# Editing an antibody Fv against a nucleotidyltransferase domain-containing protein

Target, a nucleotidyltransferase domain-containing protein from Thermodesulfobacteriota: MKNIEMLKKEIVKRLRPVDPKSVILFGSHAYGKPDGESDIDLYVVTKDDFIPQNYHEKRKIVRRISRSLMDLRLKVSLDLMVHTSPMNKKFYALRSSFAKEIQEKGIRLL

Starting Fv: VH: QVQLVQSGPEVKKPGTSMKISCKASGFRFTFYDFQWVRQARGQRLEWIGWISQDDGDTNYAQKFQERVTITRDMSTSTAYMELSSLRSEDTAVYYCAAHRGGNFEFRYWGQGTLVTVSS VL: DIQMTQSPSSLSASVGDRVTITCRASQSVDFDLNWYQQKPGRAPKLLIYAARFLRSGVPSRFSGSGSGTDFTLTISSLQPEDFATYYCQQYYDPTFTFGQGTKLEIK

A model of the two together, with the target as the first chain:
């Protein structure tokens, strides 16, 4: 728990140069009781203005974000969810309990 | 806390179909992708196919393309794999596995389902 | 499909040994490679993802390296519980092929 504020700063430092639309910390480290080896849950929305049309396009978007966090990911377990802007808009429009949880309880880092 | 529980073992005759379920608990089902993998006794792991939870897109290994269907039921948090035109070579333990979207780290595995195909 | 070839197919080693297992892809898979441990009668267990990231709870004696076509799993000091078969899996293309496995026997 004490390291979570330092971790937030380290995440922001590495993701700011990628210029994302938003970065949200969610799950047990945001509003739950993290178990000792619990993953850090991040939701990154990129400024890309398209919906990936195939597997390789999806991977390319995720890979870009994952690589900016590479040295941090060697030290902590991050569970990364990545959407482009229109994917995020579609996700929030679903109004699922998960989408509402992120919007209501998530901690926006960028 | 995340668990994948598969349906029980099956004994099938050649030429029939089988369908295995994989029930998830502790998941936010809409953001997990599922893969299906099998292993014959003493043999390597063999990838069968995958379903994306985002849009329900599927991809199958070429070997299984004409015989496999992977589906999901969001209301019961259950993924399914159906294999038709069974042969003795299909005798194997079948596993489901899941990961959170984007990472492809399949850290959650079901217990396996033995399917025996004998004439 | 991208073919994944593991080497060696099997090996025996003593407790405390350093063990190296390799995985070669028929074309570049970038860093999109997982390593699994499987013990008899059990489901595979993820050890390493994205070629080099250790899953939470996996002992630090395990490490992964490589990119592109050549990948290595290393156990720095072999323990009795490391008796298992090890598999690599690529997810670079949407047919997530496995290597044929490496059986590790501990003397």
């Amino acid at each position: 728990m004490k390291n979570i504020e330092m971790l937030k700063k380290e995440i922001v430092k590495r993701l700011r140069p990628v210029d994302p639309k938003s970065v949200i910390l969610f799950g047990s480290h945001a509003y739950g009781k993290p178990d000792g080896e619990s993953d850090i849950d991040l939701y990154v929305v990129t400024k890309d203005d398209f919906i990936p049309q195939n597997y390789h396009e999806k991977r390319k978007i995720v890979r870009r974000i994952s690589r900016s966090l590479m040295d941090l990911r060697l030290k902590v377990s991050l569970d990364l969810m990545v959407h482009t802007s229109p994917m995020n808009k579609k996700f929030y429009a679903l109004r699922s309990s998960f989408a509402k949880e992120i919007q209501e309880k998530g901690i926006r880092l960028l | 806390q995340v668990q994948l529980v598969q349906s029980g073992p099956e004994v099938k005759k050649p030429g029939t179909s089988m369908k295995i379920s994989c029930k998830a608990s502790g998941f936010r089902f809409t953001f997990y992708d599922f893969q299906w993998v099998r292993q014959a006794r003493g043999q390597r792991l063999e990838w069968i196919g995958w379903i994306s939870q985002d849009d329900g897109d599927t991809n199958y290994a070429q070997k299984f393309q004409e015989r496999v269907t992977i589906t999901r039921d969001m209301s019961t948090s259950t993924a399914y794999m159906e294999l038709s035109s069974l042969r003795s070579e299909d005798t194997a333990v079948y596993y489901c596995a899941a990961h959170r979207g984007g990472n492809f780290e399949f850290r959650y595995w079901g217990q396996g389902t033995l399917v025996t195909v004998s004439s | 499909d991208i073919q994944m070839t593991q080497s060696p197919s099997s090996l025996s080693a003593s407790v405390g040994d350093r063990v190296t297992i390799t995985c070669r892809a028929s074309q570049s898979v970038d860093f999109d490679l997982n390593w699994y441990q499987q013990k008899p009668g059990r489901a595979p267990k993820l050890l390493i993802y994205a070629a080099r990231f250790l899953r939470s709870g996996v002992p630090s004696r395990f490490s992964g390296s490589g990119s592109g076509t050549d990948f290595t799993l290393t156990i720095s000091s072999l323990q009795p519980e490391d008796f298992a078969t090890y598999y690599c899996q690529q997810y670079y293309d949407p047919t997530f092929t496995f290597g044929q496995g490496t059986k590790l026997e501990i003397k």

H: and L: mark the antibody's heavy and light chains, and target residues have no prefix. Numbering runs sequentially along each chain. All structures are computed, as is each verdict on whether an edit strengthens, weakens or maintains binding.

The site has an acidic patch (D39, D41, D79) facing H:R100 and H:R107, and a basic helical face (R59, R63, R67) facing L:D30 and L:D32. Both chains surround Y55. H:F31 covers a hydrophobic patch at M81, F91 and F98, while L:F53 lies against M70, R73 and L74.

Each candidate is built on and compared with the template, the best design so far.

## Candidate 1: L:Y49Q and L:P94S

L:Y49Q with L:P94S is neutral by the score, so the starting Fv remains the template. The framework tyrosine only grazes R73, S77 and L78, and glutamine still brushes R73. In CDR-L3, serine meets Y55 as proline does. Elsewhere, a salt bridge from L:R55 to D39 appears while that from H:D55 to K58 disappears.

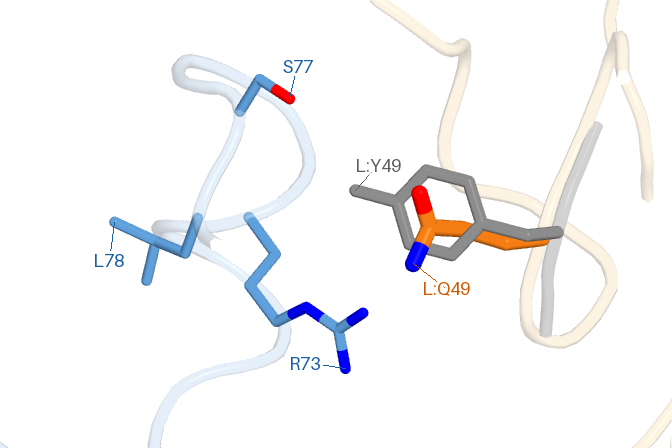
L:Y49Q with R73, S77 and L78, showing the old side chain in gray, the new one in orange and target residues in blue. The close-ups each come from a single predicted structure, whose polar contacts are dashed; the text goes by what most predictions agree on, which may be fewer bonds.

## Candidate 2: H:F104L and L:S56K

H:F104L with L:S56K is predicted to stabilize the complex and becomes the template. In CDR-H3, leucine keeps the phenylalanine's contact with Y55 but gives up R59. In CDR-L2, lysine trades the serine's hydrogen bond to S77 for bonds to the G36 and S38 backbone, staying against E37. A long, positive side chain plausibly suits this acidic loop, though neither edit is tested alone.

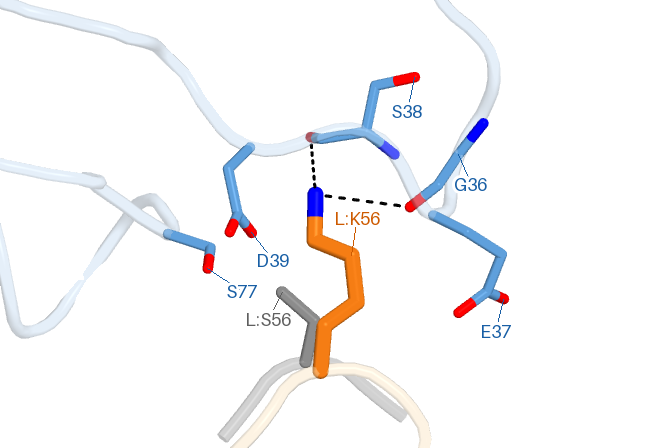
L:S56K with G36, E37, S38, D39 and S77.

## Candidate 3: L:F53I

L:F53I gives a predicted gain and is carried forward. Isoleucine retains the ring's contacts with M70 and R73 and releases L74. Further off, H:F31 gains contact with M81, and H:G102 pairs backbone to backbone with L80. H:N103 bonds to the L78 backbone in place of D79 and L80. The smaller CDR-L2 side chain may help by letting CDR-H3 settle differently against the target strand.

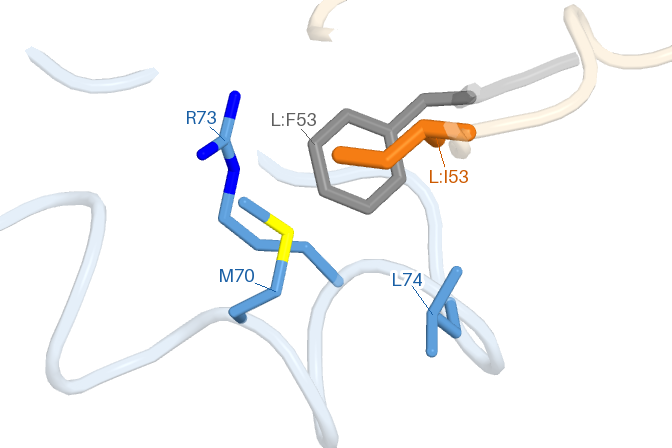
L:F53I with M70, R73 and L74.

## Candidate 4: H:G102N, H:L104Y and L:P94V

The combination of H:G102N, H:L104Y and L:P94V is superior by the score, and all three enter the template. Asparagine preserves the glycine's backbone pairing with L80, adding contact with V62 and a hydrogen bond to the V82 backbone. Tyrosine spans Y55 and R59, whereas leucine in the preceding template rests only on R59. Valine takes over the proline's contact with Y55. The richer CDR-H3 contacts are a likely explanation, but the credit cannot be divided.

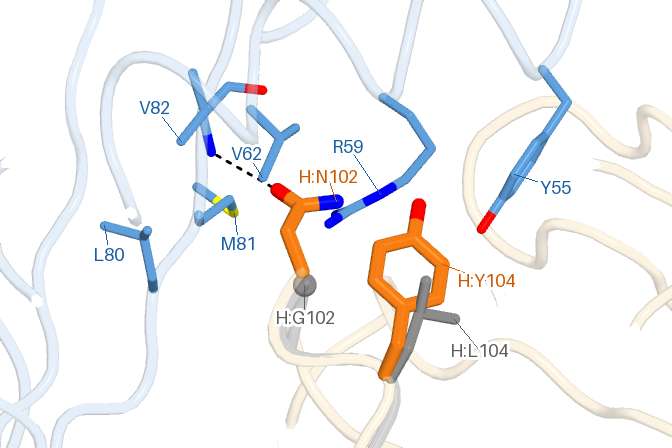
H:G102N and H:L104Y with Y55, R59, V62, L80, M81 and V82.

## Candidate 5: H:E105H and L:D32E

H:E105H with L:D32E is predicted to destabilize the complex and is dropped. H:E105 has no stable target contact, and histidine only skims D79. The longer L:E32 keeps the aspartate's salt bridges to R59 and R63. H:N103 loses its bond to the L78 backbone, so a disturbed CDR-H3 may contribute, although that loop also gains contacts.

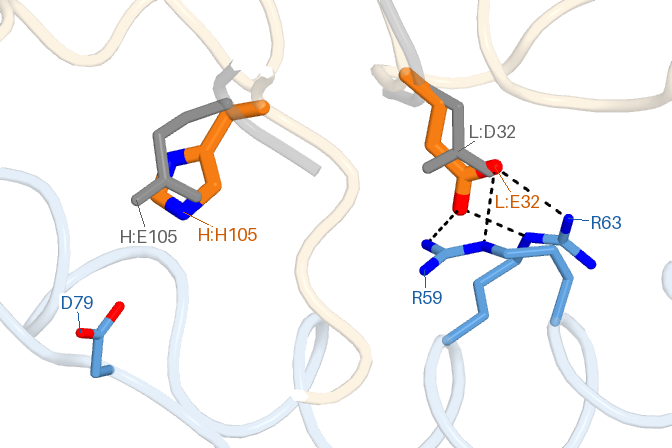
L:D32E and H:E105H with R59, R63 and D79.

## Candidate 6: H:T30S and H:R100K

H:T30S with H:R100K leaves predicted binding about the same, and the template stands. Serine loses the threonine's faint contact with F98. Lysine keeps the arginine's salt bridges to D41 and D79 but misses D39, suggesting that a positive charge can serve here without arginine's broad guanidinium group.

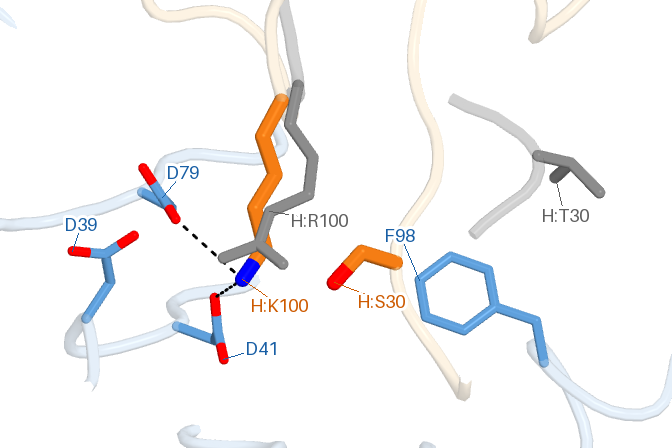
H:R100K and H:T30S with D39, D41, D79 and F98.

## Candidate 7: H:F31Y and H:D54Y

H:F31Y with H:D54Y scores level with the template and is not kept. H:Y31 holds M81 and F98 and exchanges F91 for F26. In CDR-H2, H:Y54 lies against H83 and M87, where aspartate hardly reaches H83. The added aromatic contact brings no evident net benefit.

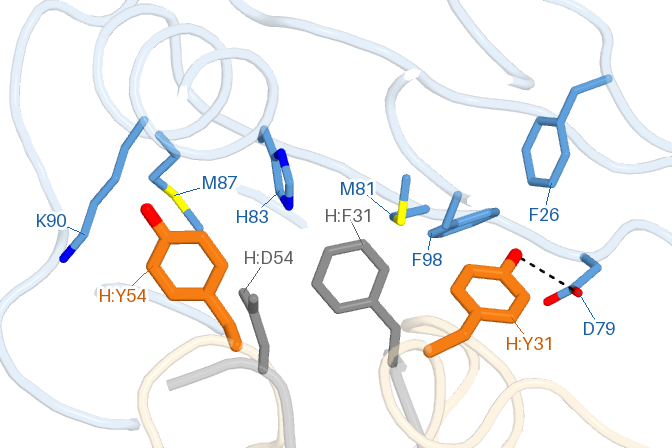
H:F31Y and H:D54Y with F26, D79, M81, H83, M87, K90 and F98.

## Candidate 8: L:Y92F

L:Y92F makes no appreciable predicted difference, so tyrosine stays. Either CDR-L3 residue rests against R63 and hydrogen-bonds to it through the antibody backbone. Neither interaction needs the hydroxyl, which probably explains the tolerance.

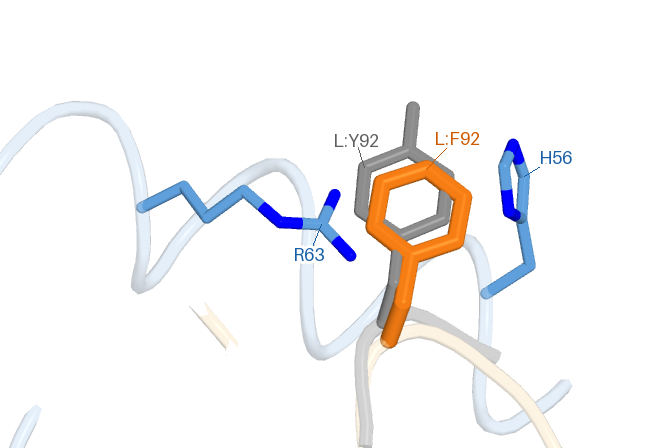
L:Y92F with H56 and R63.

## Candidate 9: H:F31Y, H:R100K and L:Y92F

Together, H:F31Y, H:R100K and L:Y92F are neutral by the score and are set aside. H:Y31 loses F91 and H:K100 loses D39, while L:F92 keeps R63 and adds H56. Each edit conserves a ring or a charge, which seems enough to maintain the main interactions.

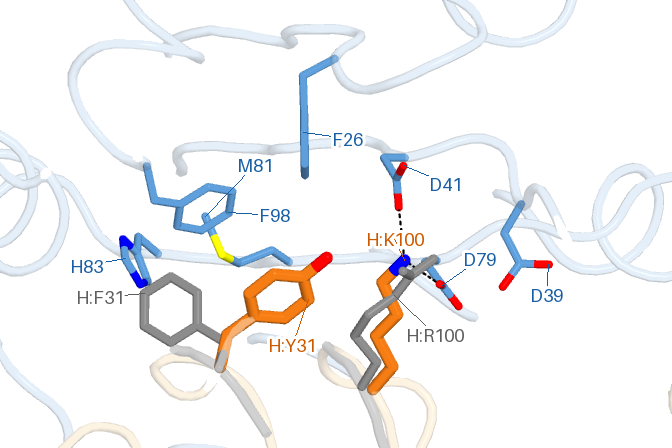
H:R100K and H:F31Y with F26, D39, D41, D79, M81, H83 and F98.

## Candidate 10: H:R100K

H:R100K alone gives neither a predicted gain nor a loss, and arginine remains. Lysine again bridges D41 and D79 without D39. Nearby, H:R107 gains a salt bridge to D79 while the negative H:E105 moves close to that same aspartate, so attraction and repulsion may roughly cancel.

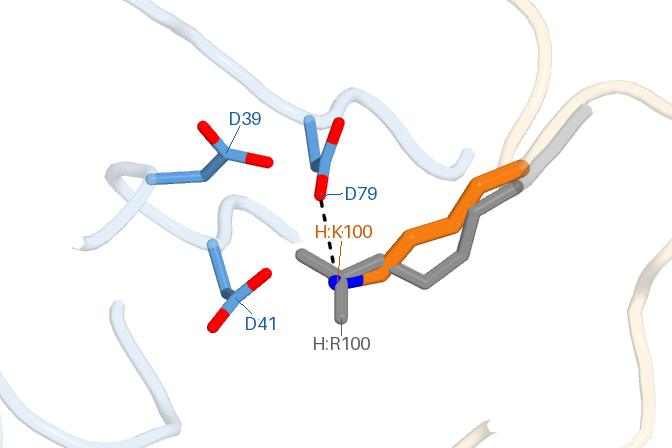
H:R100K with D39, D41 and D79.

## Candidate 11: L:R52L

L:R52L ties with the template by the score and is not adopted. Arginine and leucine both make only glancing contact with L74. This CDR-L2 position appears too peripheral for the swap from charged to hydrophobic to matter.

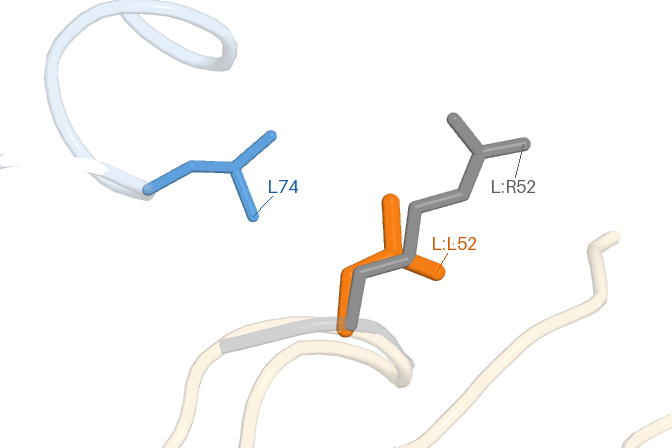
L:R52L with L74.

## Candidate 12: H:F31Y and L:D32E

H:F31Y with L:D32E preserves predicted stability, leaving the template unchanged. Tyrosine again keeps M81 and F98 but not F91, and glutamate maintains the bridges to R59 and R63. Since L:D32E is tolerated here, the loss in candidate 5 more likely comes from H:E105H or from that particular pairing.

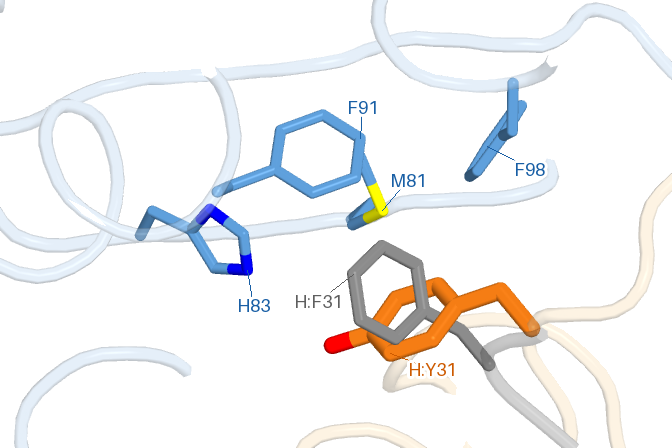
H:F31Y with M81, H83, F91 and F98.

## Candidate 13: H:D57Y and L:D93P

H:D57Y with L:D93P produces a large predicted loss and is discarded. In CDR-H2, the aspartate's salt bridge to K58 gives way to slight tyrosine contacts with P52 and Y55. In CDR-L3, proline loses the aspartate's hydrogen bond to H56 and bonds to R59 through its backbone. The backbone bond from L:Y91 also shifts from Y55 to R59. Removing acids beside a basic helix and constraining the loop with proline could both be costly, and this candidate cannot separate them.

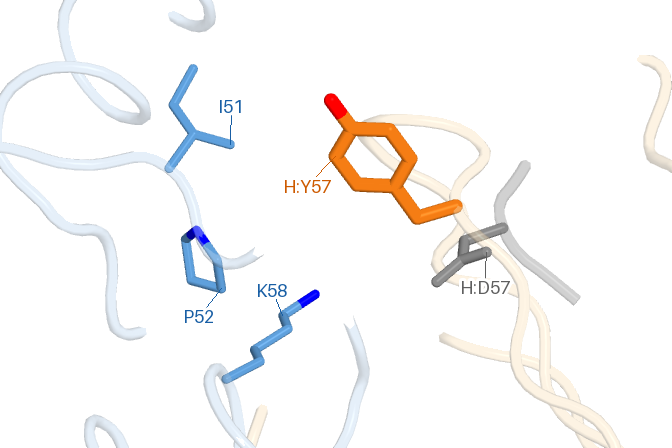
H:D57Y with I51, P52 and K58.

## Candidate 14: L:D32L

L:D32L is inferior by the score, so aspartate stays. Leucine still touches R59 and R63 but cannot form salt bridges with them, and L:Y92 loses its packing against R63. Given that glutamate is tolerated in candidate 12, negative charge seems to matter more than exact length at this CDR-L1 position.

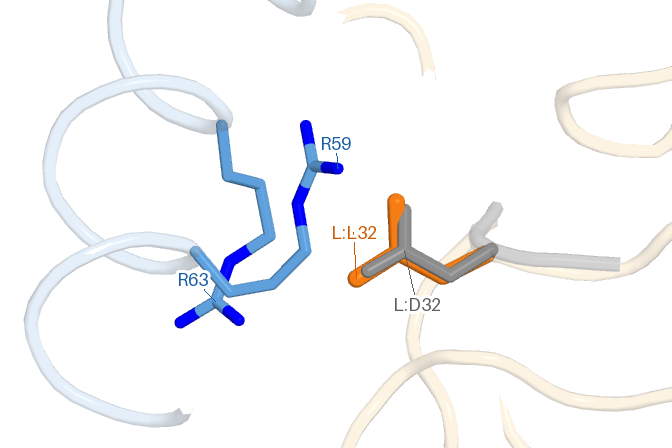
L:D32L with R59 and R63.

## Candidate 15: H:T30S

H:T30S alone has essentially no predicted effect and is not carried forward. Threonine and serine both just brush F98, so the threonine methyl group probably contributes little.

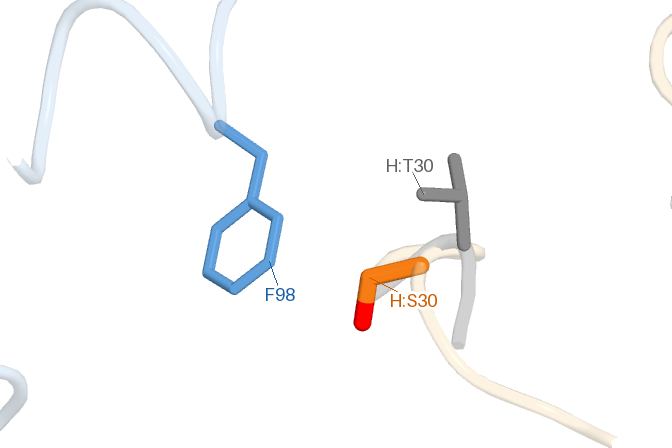
H:T30S with F98.

## Candidate 16: H:F29L

H:F29L is about equal by the score, and the template holds. The CDR-H1 phenylalanine leans on F98, whereas leucine has no persistent target contact. That aromatic contact therefore looks dispensable.

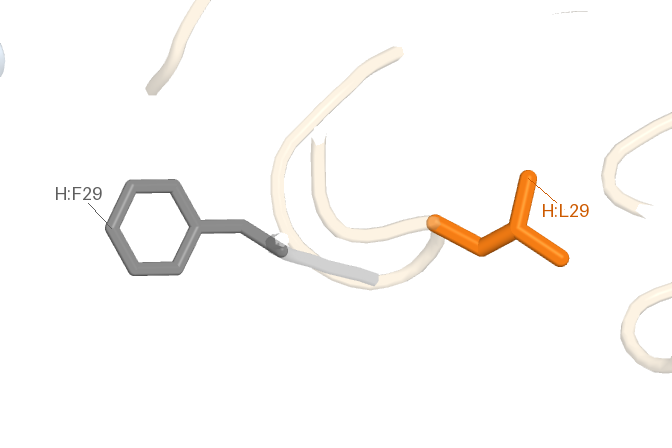
H:F29L, with the old binder overlaid on the new pose and no target residue near enough to draw.

## Candidate 17: H:F29W

H:F29W is predicted neither to stabilize nor to destabilize the complex, so phenylalanine remains. Tryptophan keeps F98 and extends to G27 and E101. With both smaller and larger side chains neutral, the amount of contact here does not explain the score.

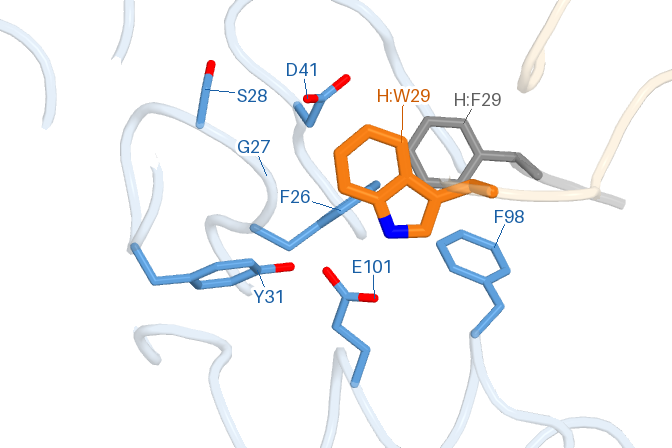
H:F29W with F26, G27, S28, Y31, D41, F98 and E101.

## The resulting design

The best design is candidate 4, which is far superior to the start by the score and has a confidently predicted interface. Relative to the starting Fv, it carries H:G102N, H:F104Y, L:F53I, L:S56K and L:P94V.

Final Fv: VH: QVQLVQSGPEVKKPGTSMKISCKASGFRFTFYDFQWVRQARGQRLEWIGWISQDDGDTNYAQKFQERVTITRDMSTSTAYMELSSLRSEDTAVYYCAAHRGNNYEFRYWGQGTLVTVSS VL: DIQMTQSPSSLSASVGDRVTITCRASQSVDFDLNWYQQKPGRAPKLLIYAARILRKGVPSRFSGSGSGTDFTLTISSLQPEDFATYYCQQYYDVTFTFGQGTKLEIK

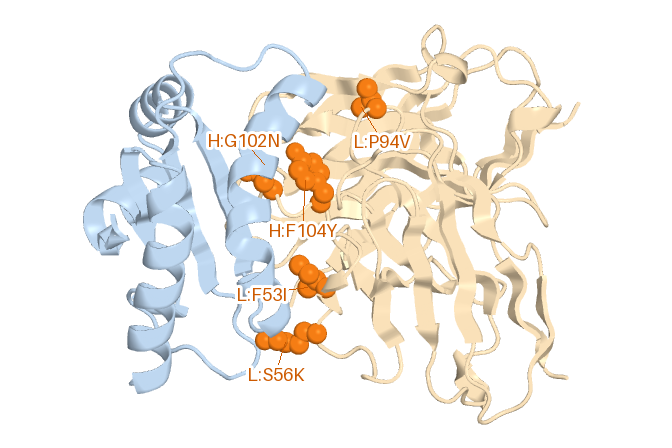
The whole final complex, with the target pale blue, the binder pale orange and side chains that differ from the start as orange spheres.

## What this target wants from a binder

The predictions favor a CDR-H3 that hydrogen-bonds to the target backbone at L78, L80 and V82, as H:N102 and H:N103 do. They also favor aromatic and hydrophobic cover: H:W50, H:Y104, L:V94 and L:F96 around Y55, a ring at H:31 against M81 and F98, and isoleucine over phenylalanine at L:53. Of the retained edits, only L:F53I is tested alone.

The favored designs also match charges. Arginine or lysine at H:100 joins H:R107 at the acidic patch, and L:K56 reaches the G36 loop. Acids at L:30 and L:32 face R59, R63 and R67, while those at H:55 and H:57 face K58.

The predictions argue against replacing the L:32 acid with leucine, against H:E105H paired with L:D32E, and most strongly against H:D57Y paired with L:D93P. Extra bulk at H:29 or H:54 adds contact without a predicted gain in the candidates tried.